Engineer: A phenylalanine sits among many acidic side chains at a mostly helical site on the Bacillota UPF0122 protein DCR73_05530. The target sequence, possibly just one domain, is: MDELEKKDRYNKLLFIYGNLLTENRLEKIESYFALDLSLSEIAEEDGVSRNAVHLSIKEAIKELEYYESKLHLLERRERIEKLLEDDKSIDEIKETLKKEIEYGI

The starting nanobody, numbered sequentially along its chain, is: QVQLVESGGGLVQAGGSLRLSCAASGISFSIAINAWYRQDPGKQRALVARIGRGGRTRYDDSVKGRFTISRDNAKNTVHLQMNSLKPEDTAVYYCNAYDIGRSQRYWGQGTQVTVSS

Analyst: Every structure and outcome here is computed, and none is measured. The starting nanobody has no reliable placement on the target. Each design makes swaps in the template, meaning the best nanobody so far.

Engineer: What do p.Ile31Asp, p.Arg56Ser and p.Arg58His together do to complex formation?

Analyst: They are predicted to favour it, and become the template. A defined pose appears, with CDR1's Asp31 against target Phe15, and CDR2's Ser56 and His58 against target Glu27 and Glu45. No swap can be credited individually.

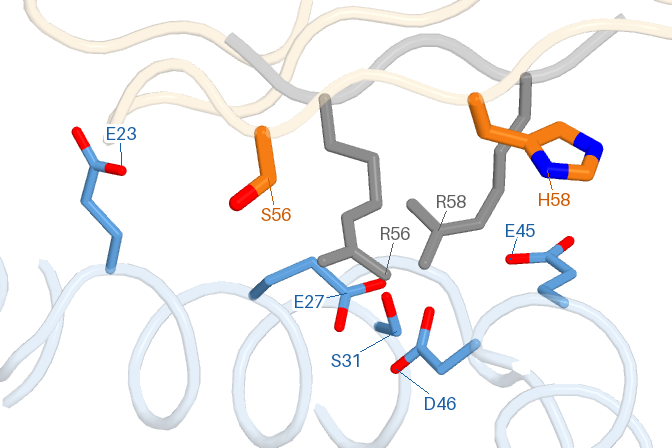
Swaps p.Arg56Ser and p.Arg58His near target Glu27 and Glu45, with old side chains gray, new ones orange and target residues blue. In every panel, a dashed line is a polar contact in that particular model; some don't hold up in repeat predictions, and the text doesn't count them.

Engineer: Is p.Gly101Ser, in CDR3, expected to keep, gain or lose binding?

Analyst: It is likely to lose a great deal, so glycine stays. Gly101 only brushes target Phe15, and with serine the pose becomes uncertain. That faint contact doesn't explain so large a drop.

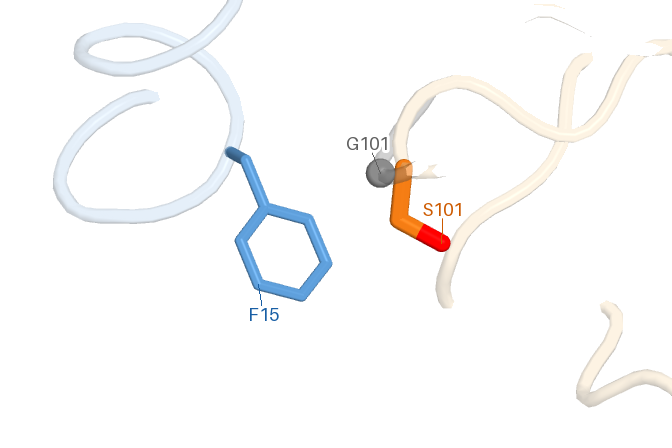
Swap p.Gly101Ser beside target Phe15.

Engineer: Would p.Arg53Ile tighten or loosen the grip?

Analyst: Loosen it sharply, in the model, and the template stands. CDR2's Arg53 hydrogen-bonds to the backbone of target Leu14 and forms a salt bridge with Glu30. Isoleucine's side chain can do neither, which may be why this design finds no convincing placement.

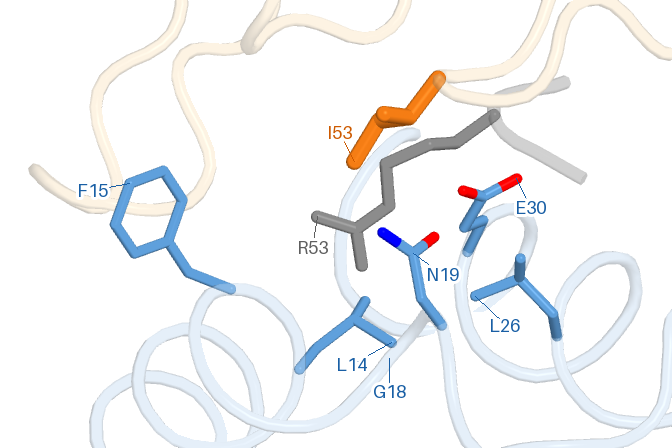
Swap p.Arg53Ile with target Leu14, Phe15 and Glu30.

Engineer: How does p.Arg50Ala affect complex formation?

Analyst: It is predicted to disfavour it, so arginine stays. CDR2's Arg50 lies against target Leu35 and pairs its charge with Glu45. Alanine lacks both reach and charge, a plausible reason the pose is no longer dependable.

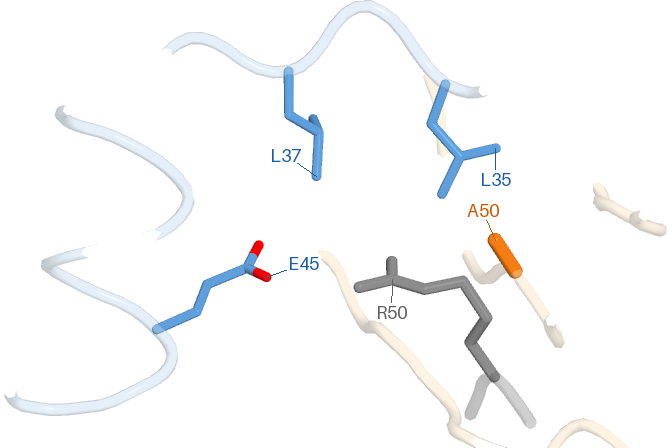
Swap p.Arg50Ala near target Leu35, Leu37 and Glu45.

Engineer: What should I expect for binding with p.Ser56Asp?

Analyst: A large predicted loss, and the swap is dropped. Ser56 rests against target Glu27, with Glu23 nearby. Aspartate leaves the placement unresolved, probably because its negative charge repels those glutamates.

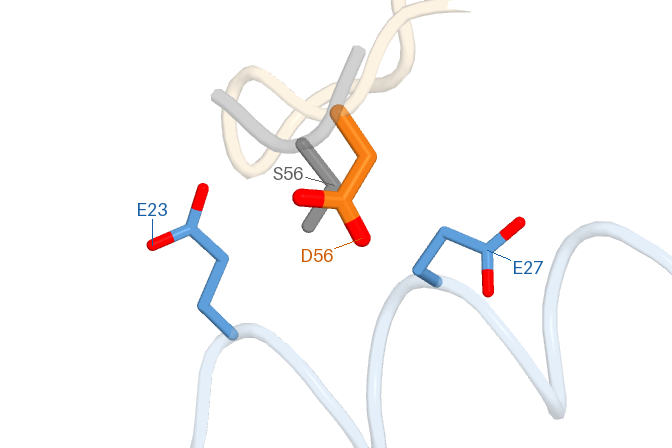
Swap p.Ser56Asp beside target Glu23 and Glu27.

Engineer: Does p.Arg53His firm up the grip or weaken it?

Analyst: It is expected to weaken it greatly, so Arg53 remains. No trustworthy pose emerges. Histidine is shorter and mostly neutral, and presumably cannot replace arginine's links to target Leu14 and Glu30 in this template.

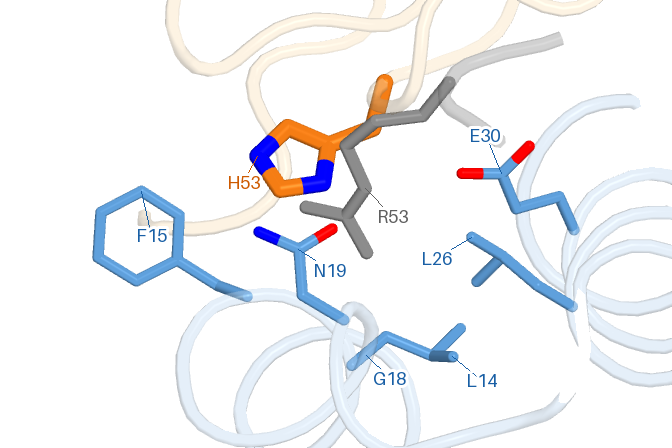
Swap p.Arg53His with target Leu14, Phe15 and Glu30.

Engineer: Does p.Tyr98Val, in CDR3, help or hinder complex formation?

Analyst: It is predicted to help, and joins the template. Tyrosine touches target Ala34, while valine reaches both Ala34 and Leu35. The binder's Arg105 also gains a hydrogen bond to the Ala34 backbone and a salt bridge with target Asp36. A smaller nonpolar side chain may let the loop settle closer.

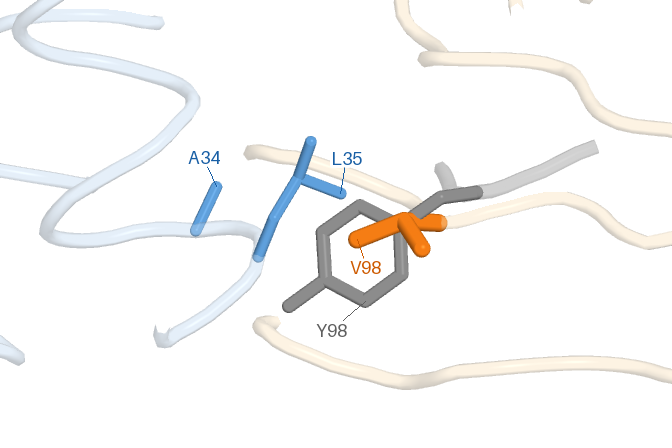
Swap p.Tyr98Val beside target Ala34 and Leu35.

Engineer: Do p.Gly54Lys, p.Val98Ser and p.Arg105Gly together keep, gain or lose binding?

Analyst: They are likely to lose it heavily, and none is kept. The pose becomes unreliable. Lysine adds bulk where Gly54 grazes target Glu23 and Leu26, serine puts a polar group by Ala34 and Leu35, and glycine removes Arg105's backbone bonds and Asp36 salt bridge. Any of these could be responsible.

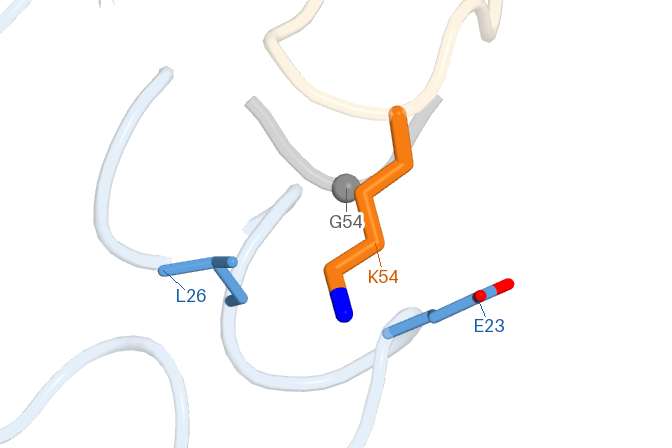
Swap p.Gly54Lys near target Glu23 and Leu26.

Engineer: Would p.Ile100Leu tighten or loosen the hold?

Analyst: Tighten it, by prediction, and this becomes the template. In CDR3, isoleucine meets target Leu14 and Phe15, whereas leucine meets Asn11 and Phe15. Framework Tyr37 gains a hydrogen bond to the target's Leu35 backbone, Leu47 reaches target Leu37, and Arg50 bonds to target Ser31. Meanwhile Asp31 leaves Phe15, Ser56 loses a backbone bond to Glu23, and Arg53 loses its Glu30 salt bridge. Moving one branch point seems to reseat the whole binder.

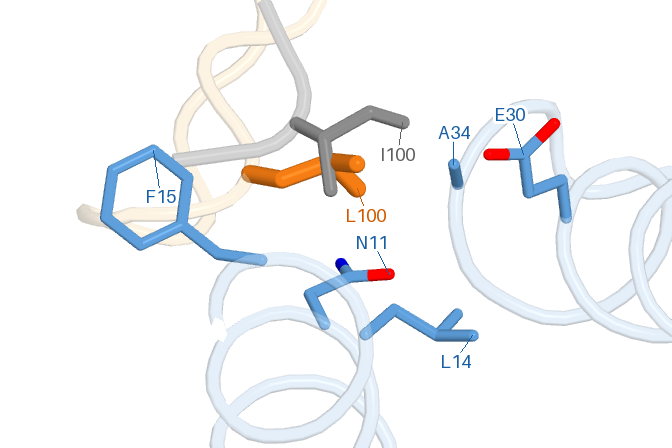
Swap p.Ile100Leu among target Asn11, Leu14 and Phe15.

Engineer: What does p.Leu100Val do to complex formation?

Analyst: It is predicted to disfavour it, so leucine stays. Valine only skims target Asn11, Leu14, Glu30 and Ala34. The contacts just gained by Tyr37, Leu47 and Arg50 vanish, although Asp31 regains Phe15 and Arg53 regains Glu30. Valine is probably too short to fill the space.

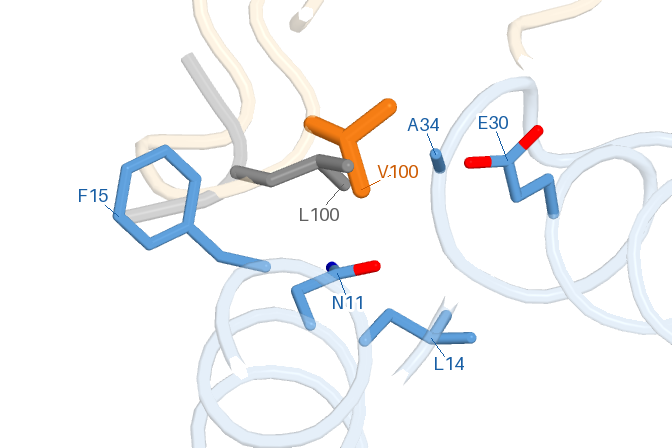
Swap p.Leu100Val among target Asn11, Leu14, Phe15 and Ala34.

Engineer: How is binding expected to fare with p.Arg53Ile plus p.His58Arg?

Analyst: A gain is likely, and both enter the template. Position 53 trades hydrogen bonds to the target's Leu14 and Phe15 backbone for contact with Gly18 and Leu26, plus a bond from its own backbone to Glu30. Where histidine simply touches target Glu45, Arg58 forms salt bridges with Glu27, Glu45 and Asp46. Asp31 returns to Phe15 and Ser56 engages Glu23, while Tyr37 loses its bond.

Isoleucine alone fares badly in the earlier template. Here Arg53's salt bridge is already gone and Arg58 may compensate, but neither swap is isolated.

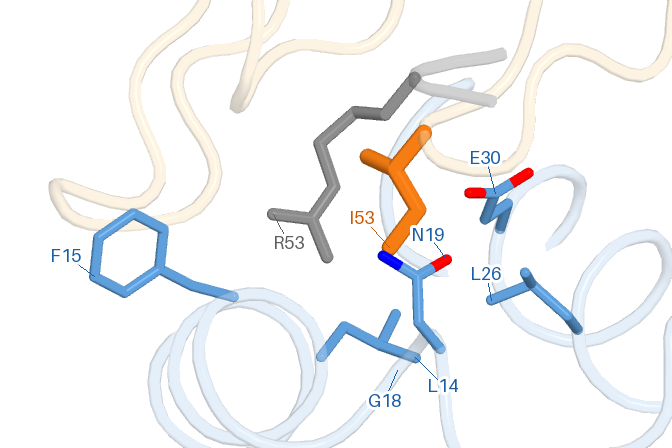
Swap p.Arg53Ile with target Gly18, Leu26 and Glu30.

Engineer: Would p.Gly54Ile, p.Tyr59Lys, p.Val98Leu and p.Gly101Gln tighten or loosen the grip?

Analyst: Loosen it, the prediction says, so the template is unchanged. Ile54 now rests on target Glu23 and Leu26, Lys59 loses tyrosine's faint touch on Glu45, and Leu98 keeps Ala34. Gln101 adds Phe15 while retaining a backbone bond to target Arg77.

Elsewhere, binder Ser103 bonds to Asp8, but Ser56 fits less closely against Glu23. Arg105 bonds to Ala34, loses its packing against Leu35 and approaches target Lys7. That meeting of positive charges may outweigh the new contacts.

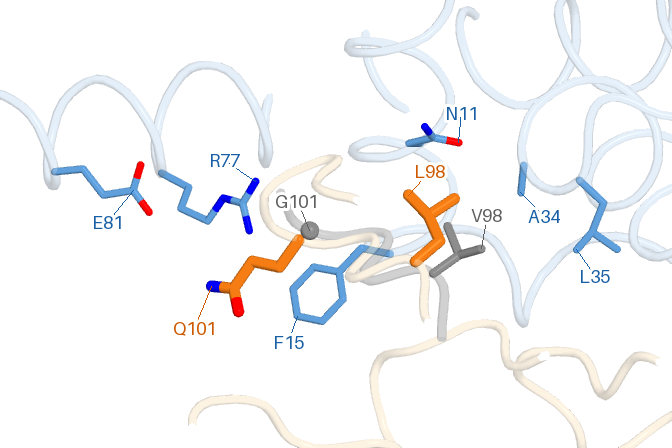
Swaps p.Gly101Gln and p.Val98Leu near target Phe15, Ala34 and Arg77.

Engineer: What do p.Ile53Leu, p.Leu100Phe and p.Ser103Thr mean for complex formation?

Analyst: It is predicted to be strongly disfavoured, and all are discarded. No firm pose remains. In the template, Ile53 fits against target Gly18 and Leu26, Leu100 against Asn11, Leu14 and Phe15, and Ser103 touches Asp8 and bonds to Asn11. Phenylalanine may overfill its space, but the other changes of shape could also matter.

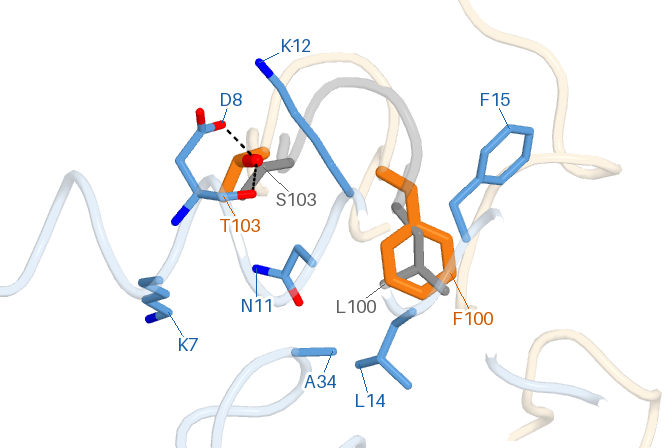
Swaps p.Leu100Phe and p.Ser103Thr near target Asp8, Asn11, Leu14 and Phe15.

Engineer: Is binding kept, gained or lost with p.Arg58Asn and p.Arg105Phe?

Analyst: A severe loss is expected, so both arginines stay. The design cannot be placed with confidence. It gives up Arg58's salt bridges to target Glu27, Glu45 and Asp46, and Arg105's to Asp36. Losing charge pairing at two acidic spots is a plausible cause, though their shares are unclear.

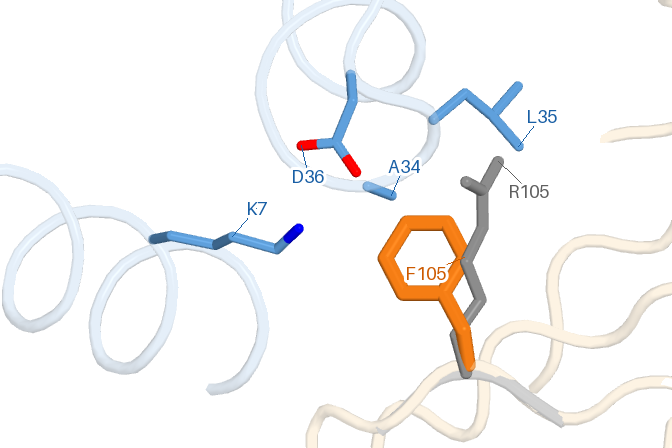
Swap p.Arg105Phe laid onto the template's pose, near target Ala34, Leu35 and Asp36.

Engineer: Would p.Ser30Lys tighten or loosen the hold?

Analyst: Neither, in the model, and the template keeps serine. Neither side chain makes lasting target contact from this CDR1 position, so the added charge apparently has no partner.

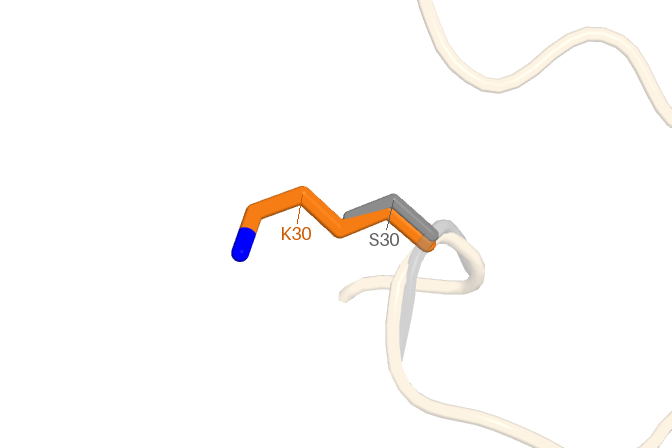
Swap p.Ser30Lys, with no target residue close enough to draw.

Engineer: How does p.Ser56Asn affect complex formation?

Analyst: It is predicted to leave it about the same, so serine stays. Both residues touch and hydrogen-bond to target Glu23 and Glu27. Given aspartate's earlier result, a small, neutral hydrogen-bond donor seems to suit this spot.

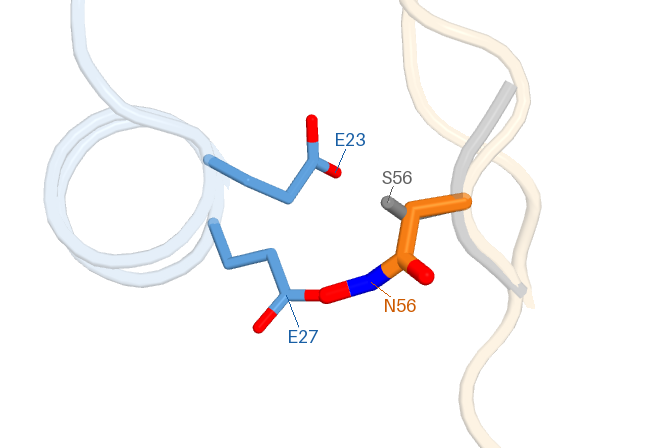
Swap p.Ser56Asn beside target Glu23 and Glu27.

Engineer: Do p.Ile33Val, p.Asn34Ser, p.Gly101Ser and p.Arg102Ser keep, gain or lose binding?

Analyst: They are likely to gain it, and all enter the template. CDR1's Val33 keeps isoleucine's contacts with target Glu30 and Leu35 and adds Ala34. Binder position 34 still has no steady partner, and position 102 still only grazes Asp8 and Lys12. Ser101 keeps the backbone bond to Arg77 and adds Phe15. Arg50 and Arg58 make new contacts with target Glu27, and Arg105 bonds to the Ala34 backbone.

The credit cannot be divided, but Ser101, so costly earlier, is evidently tolerated in these surroundings.

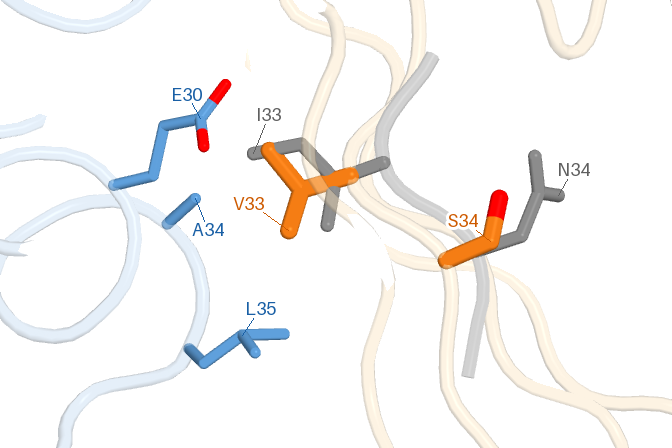
Swaps p.Ile33Val and p.Asn34Ser with target Glu30, Ala34 and Leu35.

Engineer: Would p.Arg58Asn alone tighten or loosen the grip?

Analyst: Neither, by prediction, so Arg58 stays. Its contacts with target Glu27, Glu45 and Asp46 shrink to hydrogen bonding with Asp46, but Arg50 gains a salt bridge there and may compensate. This points to p.Arg105Phe in the earlier paired loss, although the template has since changed.

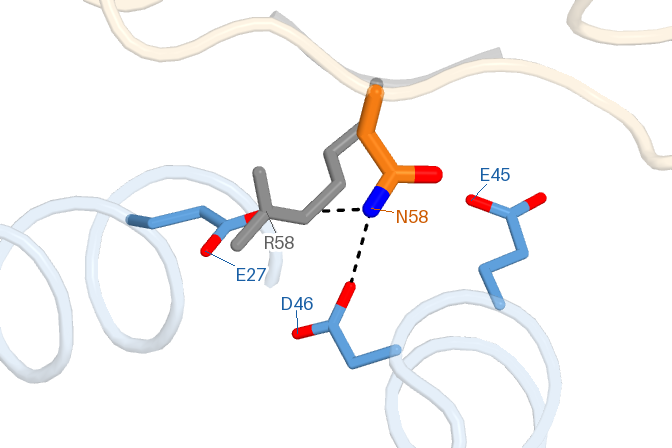
Swap p.Arg58Asn near target Glu27, Glu45 and Asp46.

Engineer: Which design is best overall?

Analyst: The template completed by p.Ile33Val, p.Asn34Ser, p.Gly101Ser and p.Arg102Ser. It has a confidently modelled interface and is predicted to bind far better than the start. Its sequence is: QVQLVESGGGLVQAGGSLRLSCAASGISFSDAVSAWYRQDPGKQRALVARIGIGGSTRYDDSVKGRFTISRDNAKNTVHLQMNSLKPEDTAVYYCNAVDLSSSQRYWGQGTQVTVSS

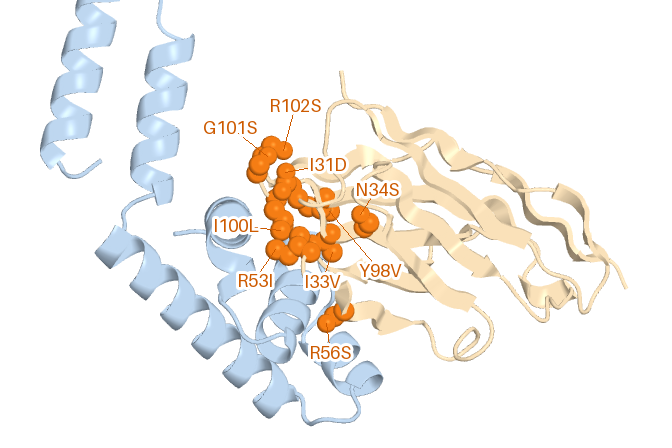
The whole final complex, with target pale blue, binder pale orange and side chains that differ from the start as orange spheres.

Engineer: So what does this target want from a binder?

Analyst: The predictions favour medium-sized nonpolar side chains on its hydrophobic patches: Leu100 against target Leu14 and Phe15, Val33 and Val98 around Ala34, Ile53 by Leu26, and framework Leu47 on Leu37. Binder Asp31 and Ser101 also flank Phe15, while Ser103 hydrogen-bonds to Asn11.

They favour arginine facing the target's acids, with Arg50 at Glu27 and Glu45, and Arg105 at Asp36 and the neighbouring backbone. Position 58 accepts arginine or asparagine, and position 56 suits serine or asparagine.

They argue against negative charge at 56, shortening 50 or 100, and probably removing Arg105. At 53 and 101, the same swap appears in both weaker and stronger predicted binders, so each needs judging alongside the rest of the interface.